# Substitutions in a minibinder against a MauE domain-containing protein

The target is the methylamine utilisation protein MauE domain-containing protein from Actinomycetes.

Target sequence: MTPSPLTRDVRALSGIFAISGALHLLKPEVYEPIMPSAVPAPRQVIWASGVAEILCAGGLLHPRTRRASGWASAALLLAVYPANVKMAADVRDSRRTGLKAAAFARLPLQLPMIRTALRAARG

Starting binder sequence: SMAGFMKFVINVIKGFVKIVGIDDPKLKELMKQMEEVHEEYKKTGDPKLVEKFMSLVTKHLALLIEKLLEEYEQ

Folding the sequences together gives this model.
């Protein structure tokens, strides 16, 4: 089986997931206020997604798991989209320019991230 | 439930390690400690064990990524 190539955009996606996953594990209190109210046990969900993100980050780097991790990354990006929209809405009037910039920059990056994940998944 | 969460995390990490085929004694020791904390949490419900479990998870994942990067470079 020929492994999917490790391109610059797949490496970038891996790095983004590693950073985001570490934040989920180390700072779940940052994410708890933005979780949709329908999500039960939000801290556990935040921690589980952090584990998933770090595993996806590692899996994208390894040729044996890169394709499967691409599919998992795409699914994860789609699953977290409502929370990302809510976070941008919640901080849009914030005086904290860095927080506002990070929240709004994340939304348009999600489409190329999903495209990158699907490319890694397909080979 | 928190006990179910711990089991889920253990299973996912064990499955990933099996798929990538890494055999590292420190990773095995960390996983053993995670399993022991999970069993103790099932018996006691002590919330301090949740913090210990997450600390072990973080250490395991950090080392796992390090080992994956070493294997990739070879």
């Amino acid at each position: 089986m020929t492994p999917s190539p490790l391109t610059r955009d797949v490496r970038a996606l891996s790095g983004i997931f590693a950073i985001s996953g570490a934040l989920h594990l180390l700072k779940p209190e940052v994410y708890e206020p933005i979780m949709p109210s329908a999500v039960p046990a939000p801290r556990q969900v935040i921690w589980a997604s952090g584990v998933a993100e770090i595993l996806c980050a590692g899996g994208l780097l390894h040729p044996r798991t890169r394709r499967a991790s691409g599919w998992a990354s795409a699914a994860l990006l789609l699953a977290v989209y409502p929370a990302n929209v809510k976070m941008a809405a919640d901080v849009r009037d914030s005086r904290r320019t860095g927080l506002k910039a990070a929240a709004f920059a994340r939304l348009p990056l999600q489409l190329p991230m999903i495209r990158t994940a699907l490319r890694a998944a397909r080979g | 439930s928190m006990a179910g969460f711990m089991k889920f995390v253990i299973n996912v990490i064990k499955g990933f390690v099996k798929i990538v085929g890494i055999d590292d004694p420190k990773l095995k020791e960390l996983m053993k400690q995670m399993e022991e904390v999970h069993e103790e949490y099932k018996k006691t419900g002590d919330p301090k064990l949740v913090e210990k479990f997450m600390s072990l998870v973080t250490k395991h994942l950090a080392l796992l990524i390090e080992k994956l990067l070493e294997e990739y470079e070879q």

All structures and effects on binding described here come from computational prediction, not from laboratory measurement.

## I to V at position 19 and L to I at position 61

In the starting design, our first reference, binder I19 on helix 1 makes a backbone hydrogen bond to target R64, and binder L61 on helix 3 rests against target V51, I54 and L55. When both substitutions are modeled, the complex is strongly destabilized.

The variant cannot be placed reliably on the target, so there are no new contacts to interpret. Valine is shorter than isoleucine, and isoleucine branches closer to the backbone than leucine, but neither change can be blamed individually. The reference stays.

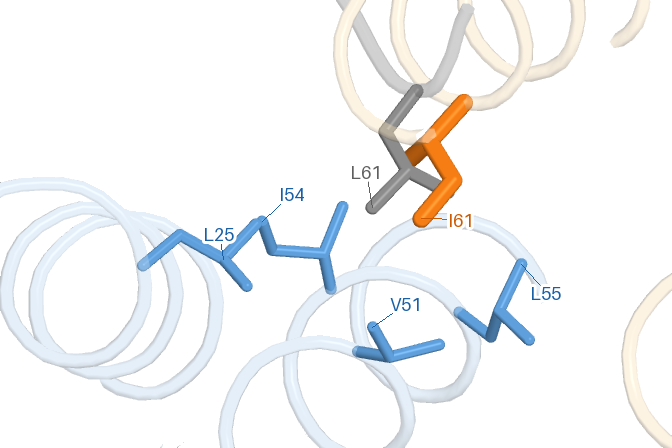
L to I at binder position 61, with the old side chain in gray, the new one in orange, and target L25, V51, I54 and L55 in blue. These views use one predicted model apiece and draw its polar contacts as dashes; the text follows the consensus of the predictions, so the two can differ.

## A to E at position 3 and I to G at position 19

Binder A3 has no persistent contact with the target, while I19 has its backbone bond to target R64. If these substitutions go ahead, the reference is predicted to remain the better binder.

Again no trustworthy pose emerges. Glycine can still form backbone hydrogen bonds, but its flexibility may loosen this part of helix 1. The glutamate could also contribute, and neither is kept.

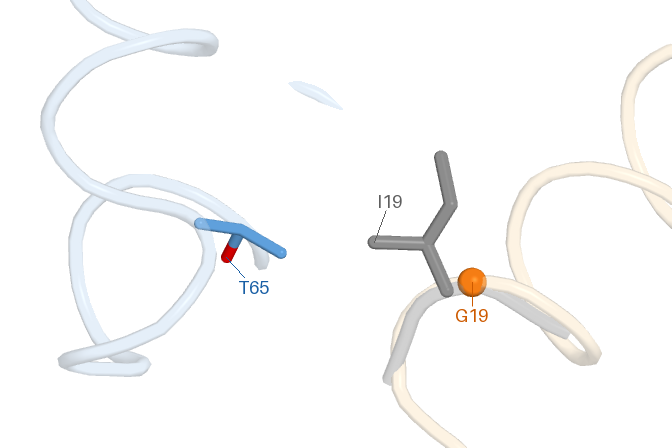
I to G at binder position 19, beside target T65.

## F to V at position 5 and V to A at position 12

Binder F5 lies against target Q44, W47 and A48, and binder V12 only grazes target L55. The predicted effect of the pair is much weaker binding.

The bound arrangement is too uncertain to read. Both substitutions remove hydrophobic surface from helix 1, and losing the phenyl ring with nothing to compensate is one plausible cause. The starting design remains the reference.

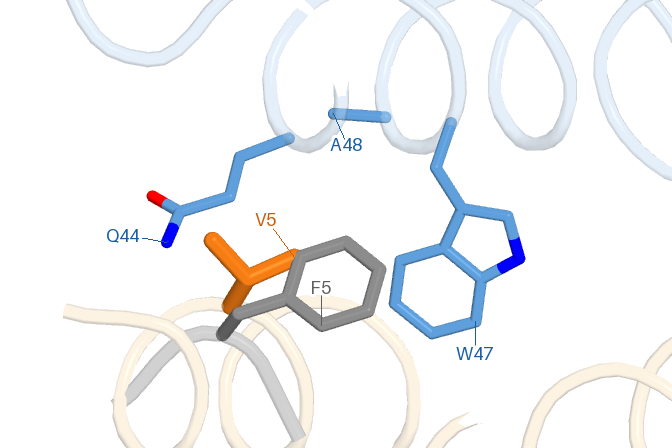
F to V at binder position 5, with target Q44, W47 and A48.

## V to L at position 9 and I to Y at position 65

Binder V9 just reaches target V51, and binder I65 leans on target I54. Per the model, binding after these substitutions moves upward relative to the reference.

L9 now sits properly against target V51. Y65 donates or accepts a hydrogen bond with target S14 and lies across A18, A57, G58 and L61. Alanine and glycine leave room for a flat ring, so tyrosine probably suits this patch by covering it while giving the serine a partner. The longer leucine may share the credit.

Elsewhere, binder V20 meets target H62, binder T58 meets target L26, and binder E73 forms a salt bridge with target R11, while binder E71 loses its hydrogen bond to target H62. This variant becomes the reference.

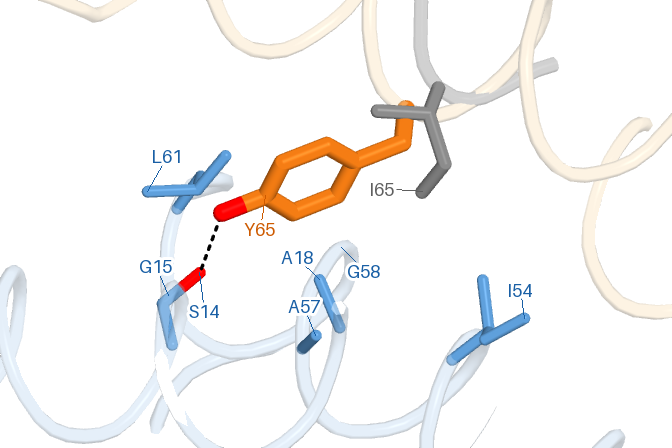
I to Y at binder position 65, among target S14, A18, I54, A57, G58 and L61.

## E to D at position 73

Binder E73 holds the salt bridge with target R11. With aspartate in place, the target is predicted to be engaged about as well as by the reference.

D73 keeps the bridge and also nestles against the arginine. The charge is the same, and the shorter reach apparently suffices. The substitution is not carried forward.

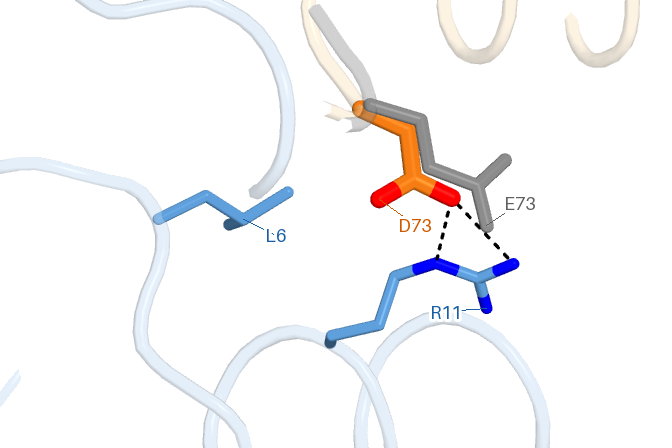
E to D at binder position 73, with target L6 and R11.

## I to F at position 13 and L to W at position 68

Binder I13 contacts target V51, and binder L68 contacts target G58 and H62. When the two aromatics are modeled, the complex is greatly destabilized.

F13 still touches target V51, and W68 adds target G59 and T65 to the leucine's partners. Along helix 1, however, F5 loses target A48, F16 loses target G59, and I19 loses its backbone bond to target R64. This suggests that extra bulk at one or both sites pushes the helix out of position. Both substitutions are dropped.

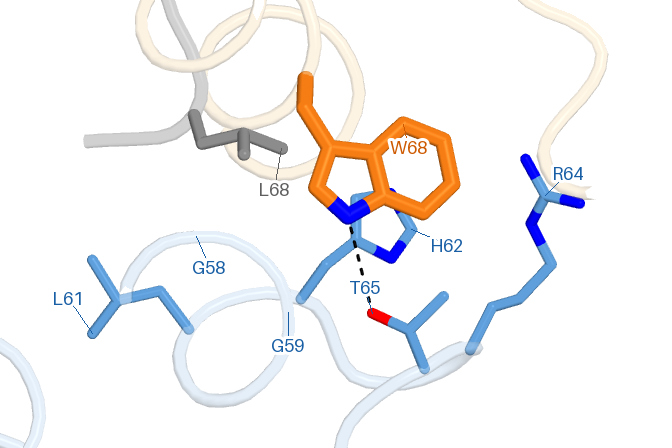
L to W at binder position 68, with target G58, G59, H62 and T65.

## M to Y at position 2 and F to S at position 5

Binder M2 touches target Q44, and binder F5 covers target Q44, W47 and A48. If both substitutions go ahead, the variant is expected to roughly match the reference as a binder.

Y2 reaches target Q44 and W47, and S5 hydrogen bonds to that glutamine. Binder Y65 gains a bond to the backbone of target S14, while the salt bridge to target R11 disappears. The new tyrosine may make up for the missing phenylalanine by supplying another ring beside target W47. The reference is unchanged.

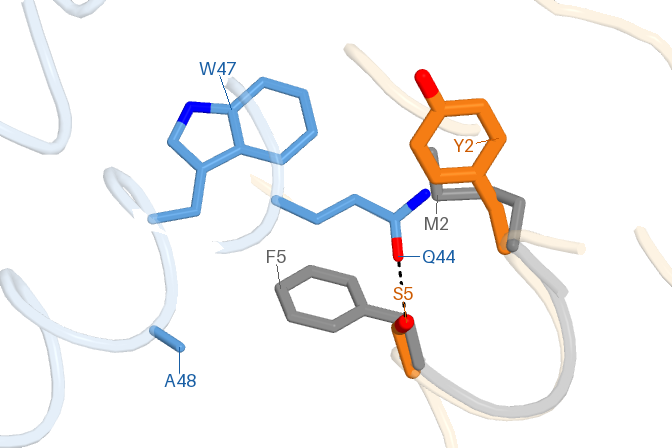
F to S at binder position 5 and M to Y at position 2, with target Q44, W47 and A48.

## Y to A at position 72

In the reference, binder Y72 lies against target L61, H62 and P63 and hydrogen bonds to the histidine. The likely effect of alanine, as computed, is stronger binding.

A72 merely brushes target L61, and binder I19 gains packing against target R64. The contacts do not readily explain why a smaller side chain does better, though the tyrosine may have kept the binder from settling comfortably. This variant becomes the reference.

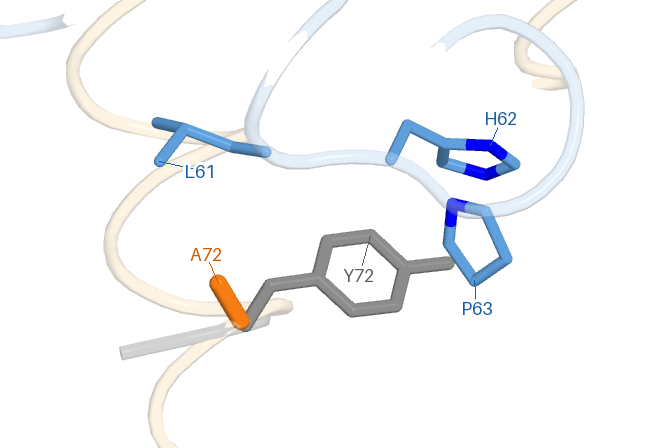
Y to A at binder position 72, with target L61, H62 and P63.

## V to P at position 12 and E to N at position 73

Binder V12 has only glancing contact with target L55, and binder E73 pairs with target R11. Relative to the reference, modeled binding moves upward after these substitutions.

P12 is just as marginal against target L55. N73 replaces the salt bridge with a hydrogen bond to target R11, binder A72 adds a backbone bond to the same arginine, and binder L9 extends to target A48. Proline usually disturbs a helix, but here it might adjust helix 1 favorably. The gain could equally come from the new bonding around the arginine. Both substitutions enter the reference.

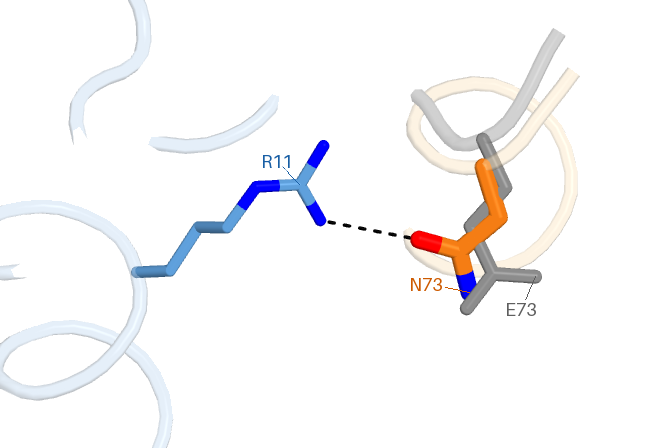
E to N at binder position 73, beside target R11.

## I to L at position 19 and L to I at position 61

Binder I19 has its backbone bond to target R64 and touches target T65, while binder L61 sits on target V51, I54 and L55. With the two isomers in place, the model has the target engaged about as well as by the reference.

Both new residues keep those contacts, probably because size and hydrophobicity are conserved. Isoleucine at 61 is therefore tolerable here, and the first variant's poor result may reflect its valine at 19 or its different background. The reference stays.

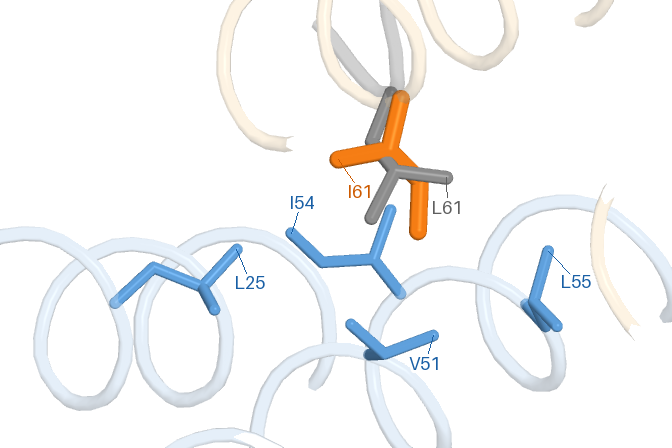
L to I at binder position 61, with target L25, V51, I54 and L55.

## T to L at position 58 and Y to W at position 65

Binder T58 touches target L26, and binder Y65 bonds to target S14 while covering A18, A57, G58 and L61. When these larger residues are modeled, the complex is destabilized.

L58 spreads over target A22, L25 and L26, and binder L68 picks up target L61. W65 keeps the hydrogen bond and most of the packing but loses target G58. The indole may fit this surface less neatly than tyrosine, or the leucine may crowd its site. Neither is retained.

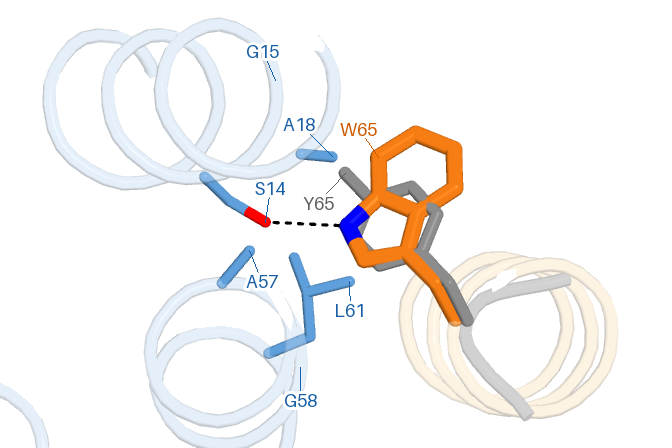
Y to W at binder position 65, with target S14, A18, A57, G58 and L61.

## N to D at position 11

Binder N11, on helix 1, makes no lasting contact with the target. If this substitution goes ahead, the reference is predicted to be about matched as a binder.

D11 also stays clear of the target, so its charge presumably has little to act on. It is not adopted.

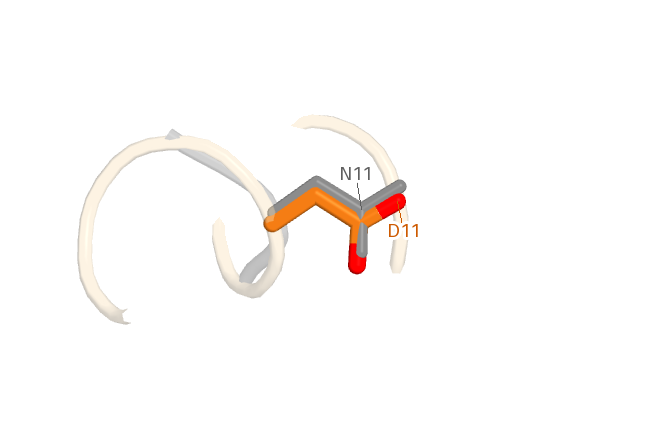
N to D at binder position 11, with no target residue near enough to draw.

## M to W at position 54

Binder M54, on helix 3, rests against target W47. The expected effect of tryptophan here is that binding gets weaker.

W54 keeps that partner and adds target L25 and V51, so the contacts alone do not explain the loss. A flexible methionine may mold itself to the target's ring in a way a rigid indole cannot. The reference keeps M54.

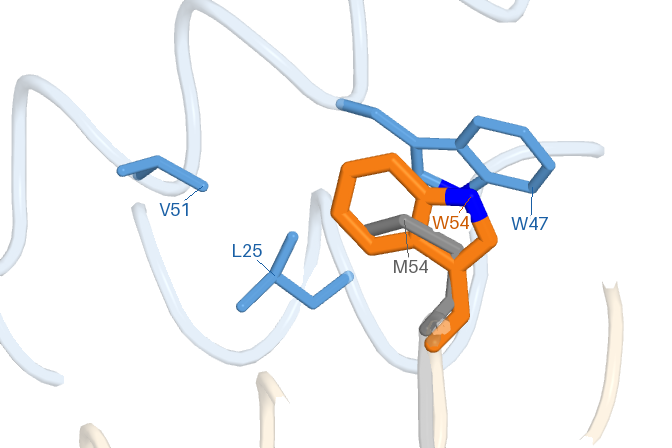
M to W at binder position 54, with target L25, W47 and V51.

## Y to F at position 41

Binder Y41 sits on helix 2 without a regular partner on the target. Per the model, binding after this substitution moves neither up nor down to any real degree.

F41 likewise stays off the interface, which suggests the hydroxyl matters little to the complex. The reference keeps its tyrosine.

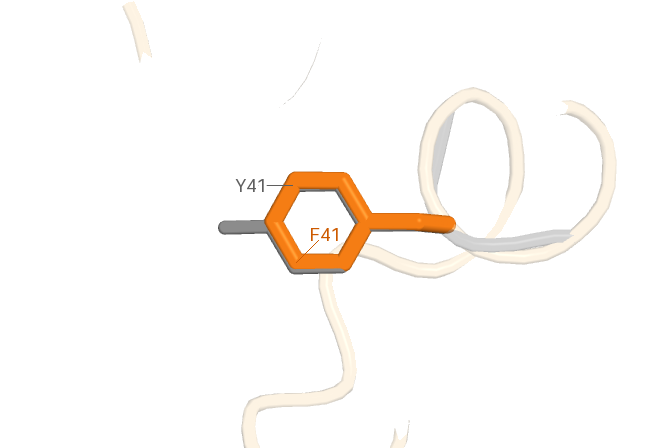
Y to F at binder position 41, with no target residue close enough to show.

## L to Y at position 61

Binder L61 occupies the hydrophobic patch formed by target V51, I54 and L55. With tyrosine in place, predicted engagement of the target is far worse than for the reference.

Y61 holds on to target I54 alone, and a new contact between binder L68 and target L61 does not make up for it. The long ring with its polar tip probably cannot nest among these aliphatic side chains as leucine or isoleucine can. The substitution is discarded.

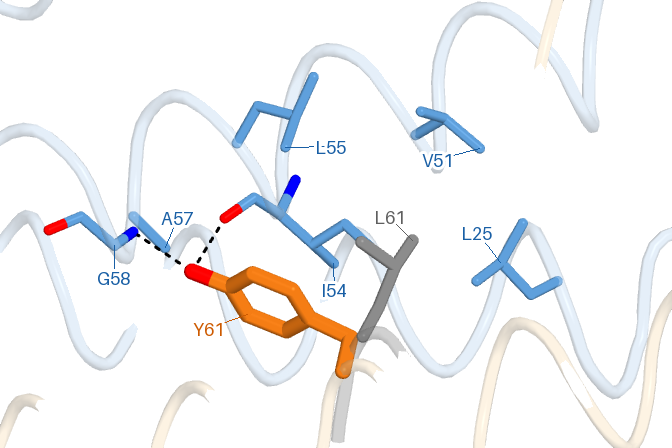
L to Y at binder position 61, with target residues including V51, I54 and L55.

## N to D at position 11 and H to Q at position 38

Neither binder N11 on helix 1 nor H38 on helix 2 touches the target consistently. When both substitutions are modeled, the complex is essentially unaffected.

D11 and Q38 also form no stable contacts with the target, which probably accounts for the neutral result. The reference stands.

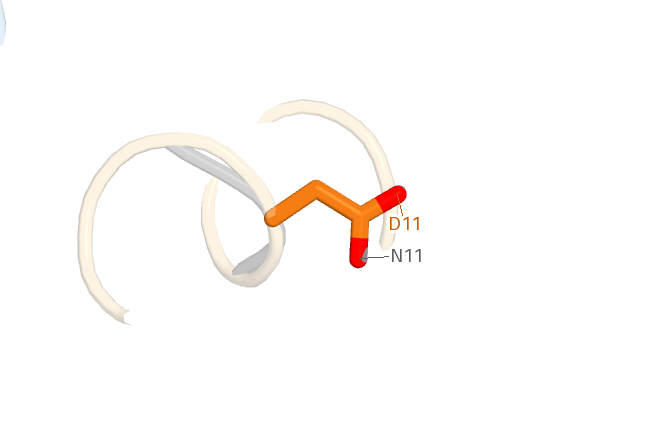
N to D at binder position 11, with no target residue within drawing range.

## The overall best design and what the target wants

The best design carries V to L at position 9, V to P at position 12, I to Y at position 65, Y to A at position 72 and E to N at position 73. It is predicted to bind far better than the start, and its interface is modeled with confidence.

Final binder sequence: SMAGFMKFLINPIKGFVKIVGIDDPKLKELMKQMEEVHEEYKKTGDPKLVEKFMSLVTKHLALLYEKLLEEANQ

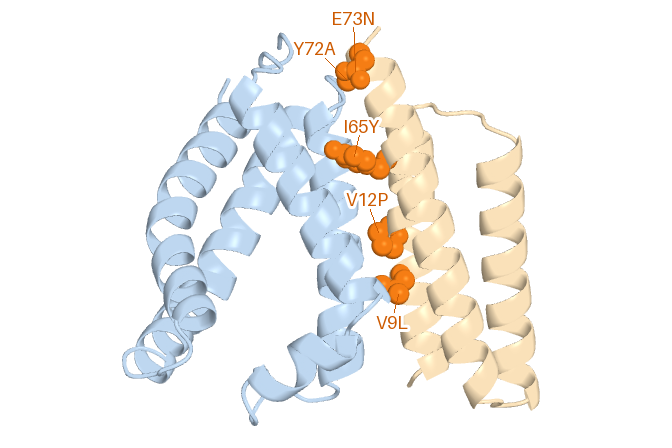
The whole final complex, with the target in pale blue, the binder in pale orange and the side chains that differ from the start as orange spheres.

The predictions favor a mostly hydrophobic face built from binder helices 1 and 3. At its center, binder position 61 needs a leucine-sized aliphatic side chain for target V51, I54 and L55. Binder L9, I13, F16 and L68 follow the target surface from A48 to H62. Binder F5, V50 and M54 gather around target W47, where an aromatic ring from position 5, or perhaps position 2, appears useful.

Polar contacts complete the favored arrangement. Tyrosine at binder position 65, introduced together with L9, covers small target residues and bonds to target S14. Isoleucine or leucine at 19 keeps the backbone bond to target R64. Near the binder's C terminus, the predictions prefer a small residue at 72 and accept a polar or acidic partner for target R11 at 73. Binder positions 11, 38 and 41 tolerate the modest changes tried.

The predictions disfavor tyrosine at binder position 61 and tryptophan at 54, as well as the paired enlargements at 13 and 68 and at 58 and 65. Variants that shorten residue 19, or trim 5 and 12 together, also fare poorly. In these models, a side chain that fits its patch of the target is worth more than one that simply touches more of it.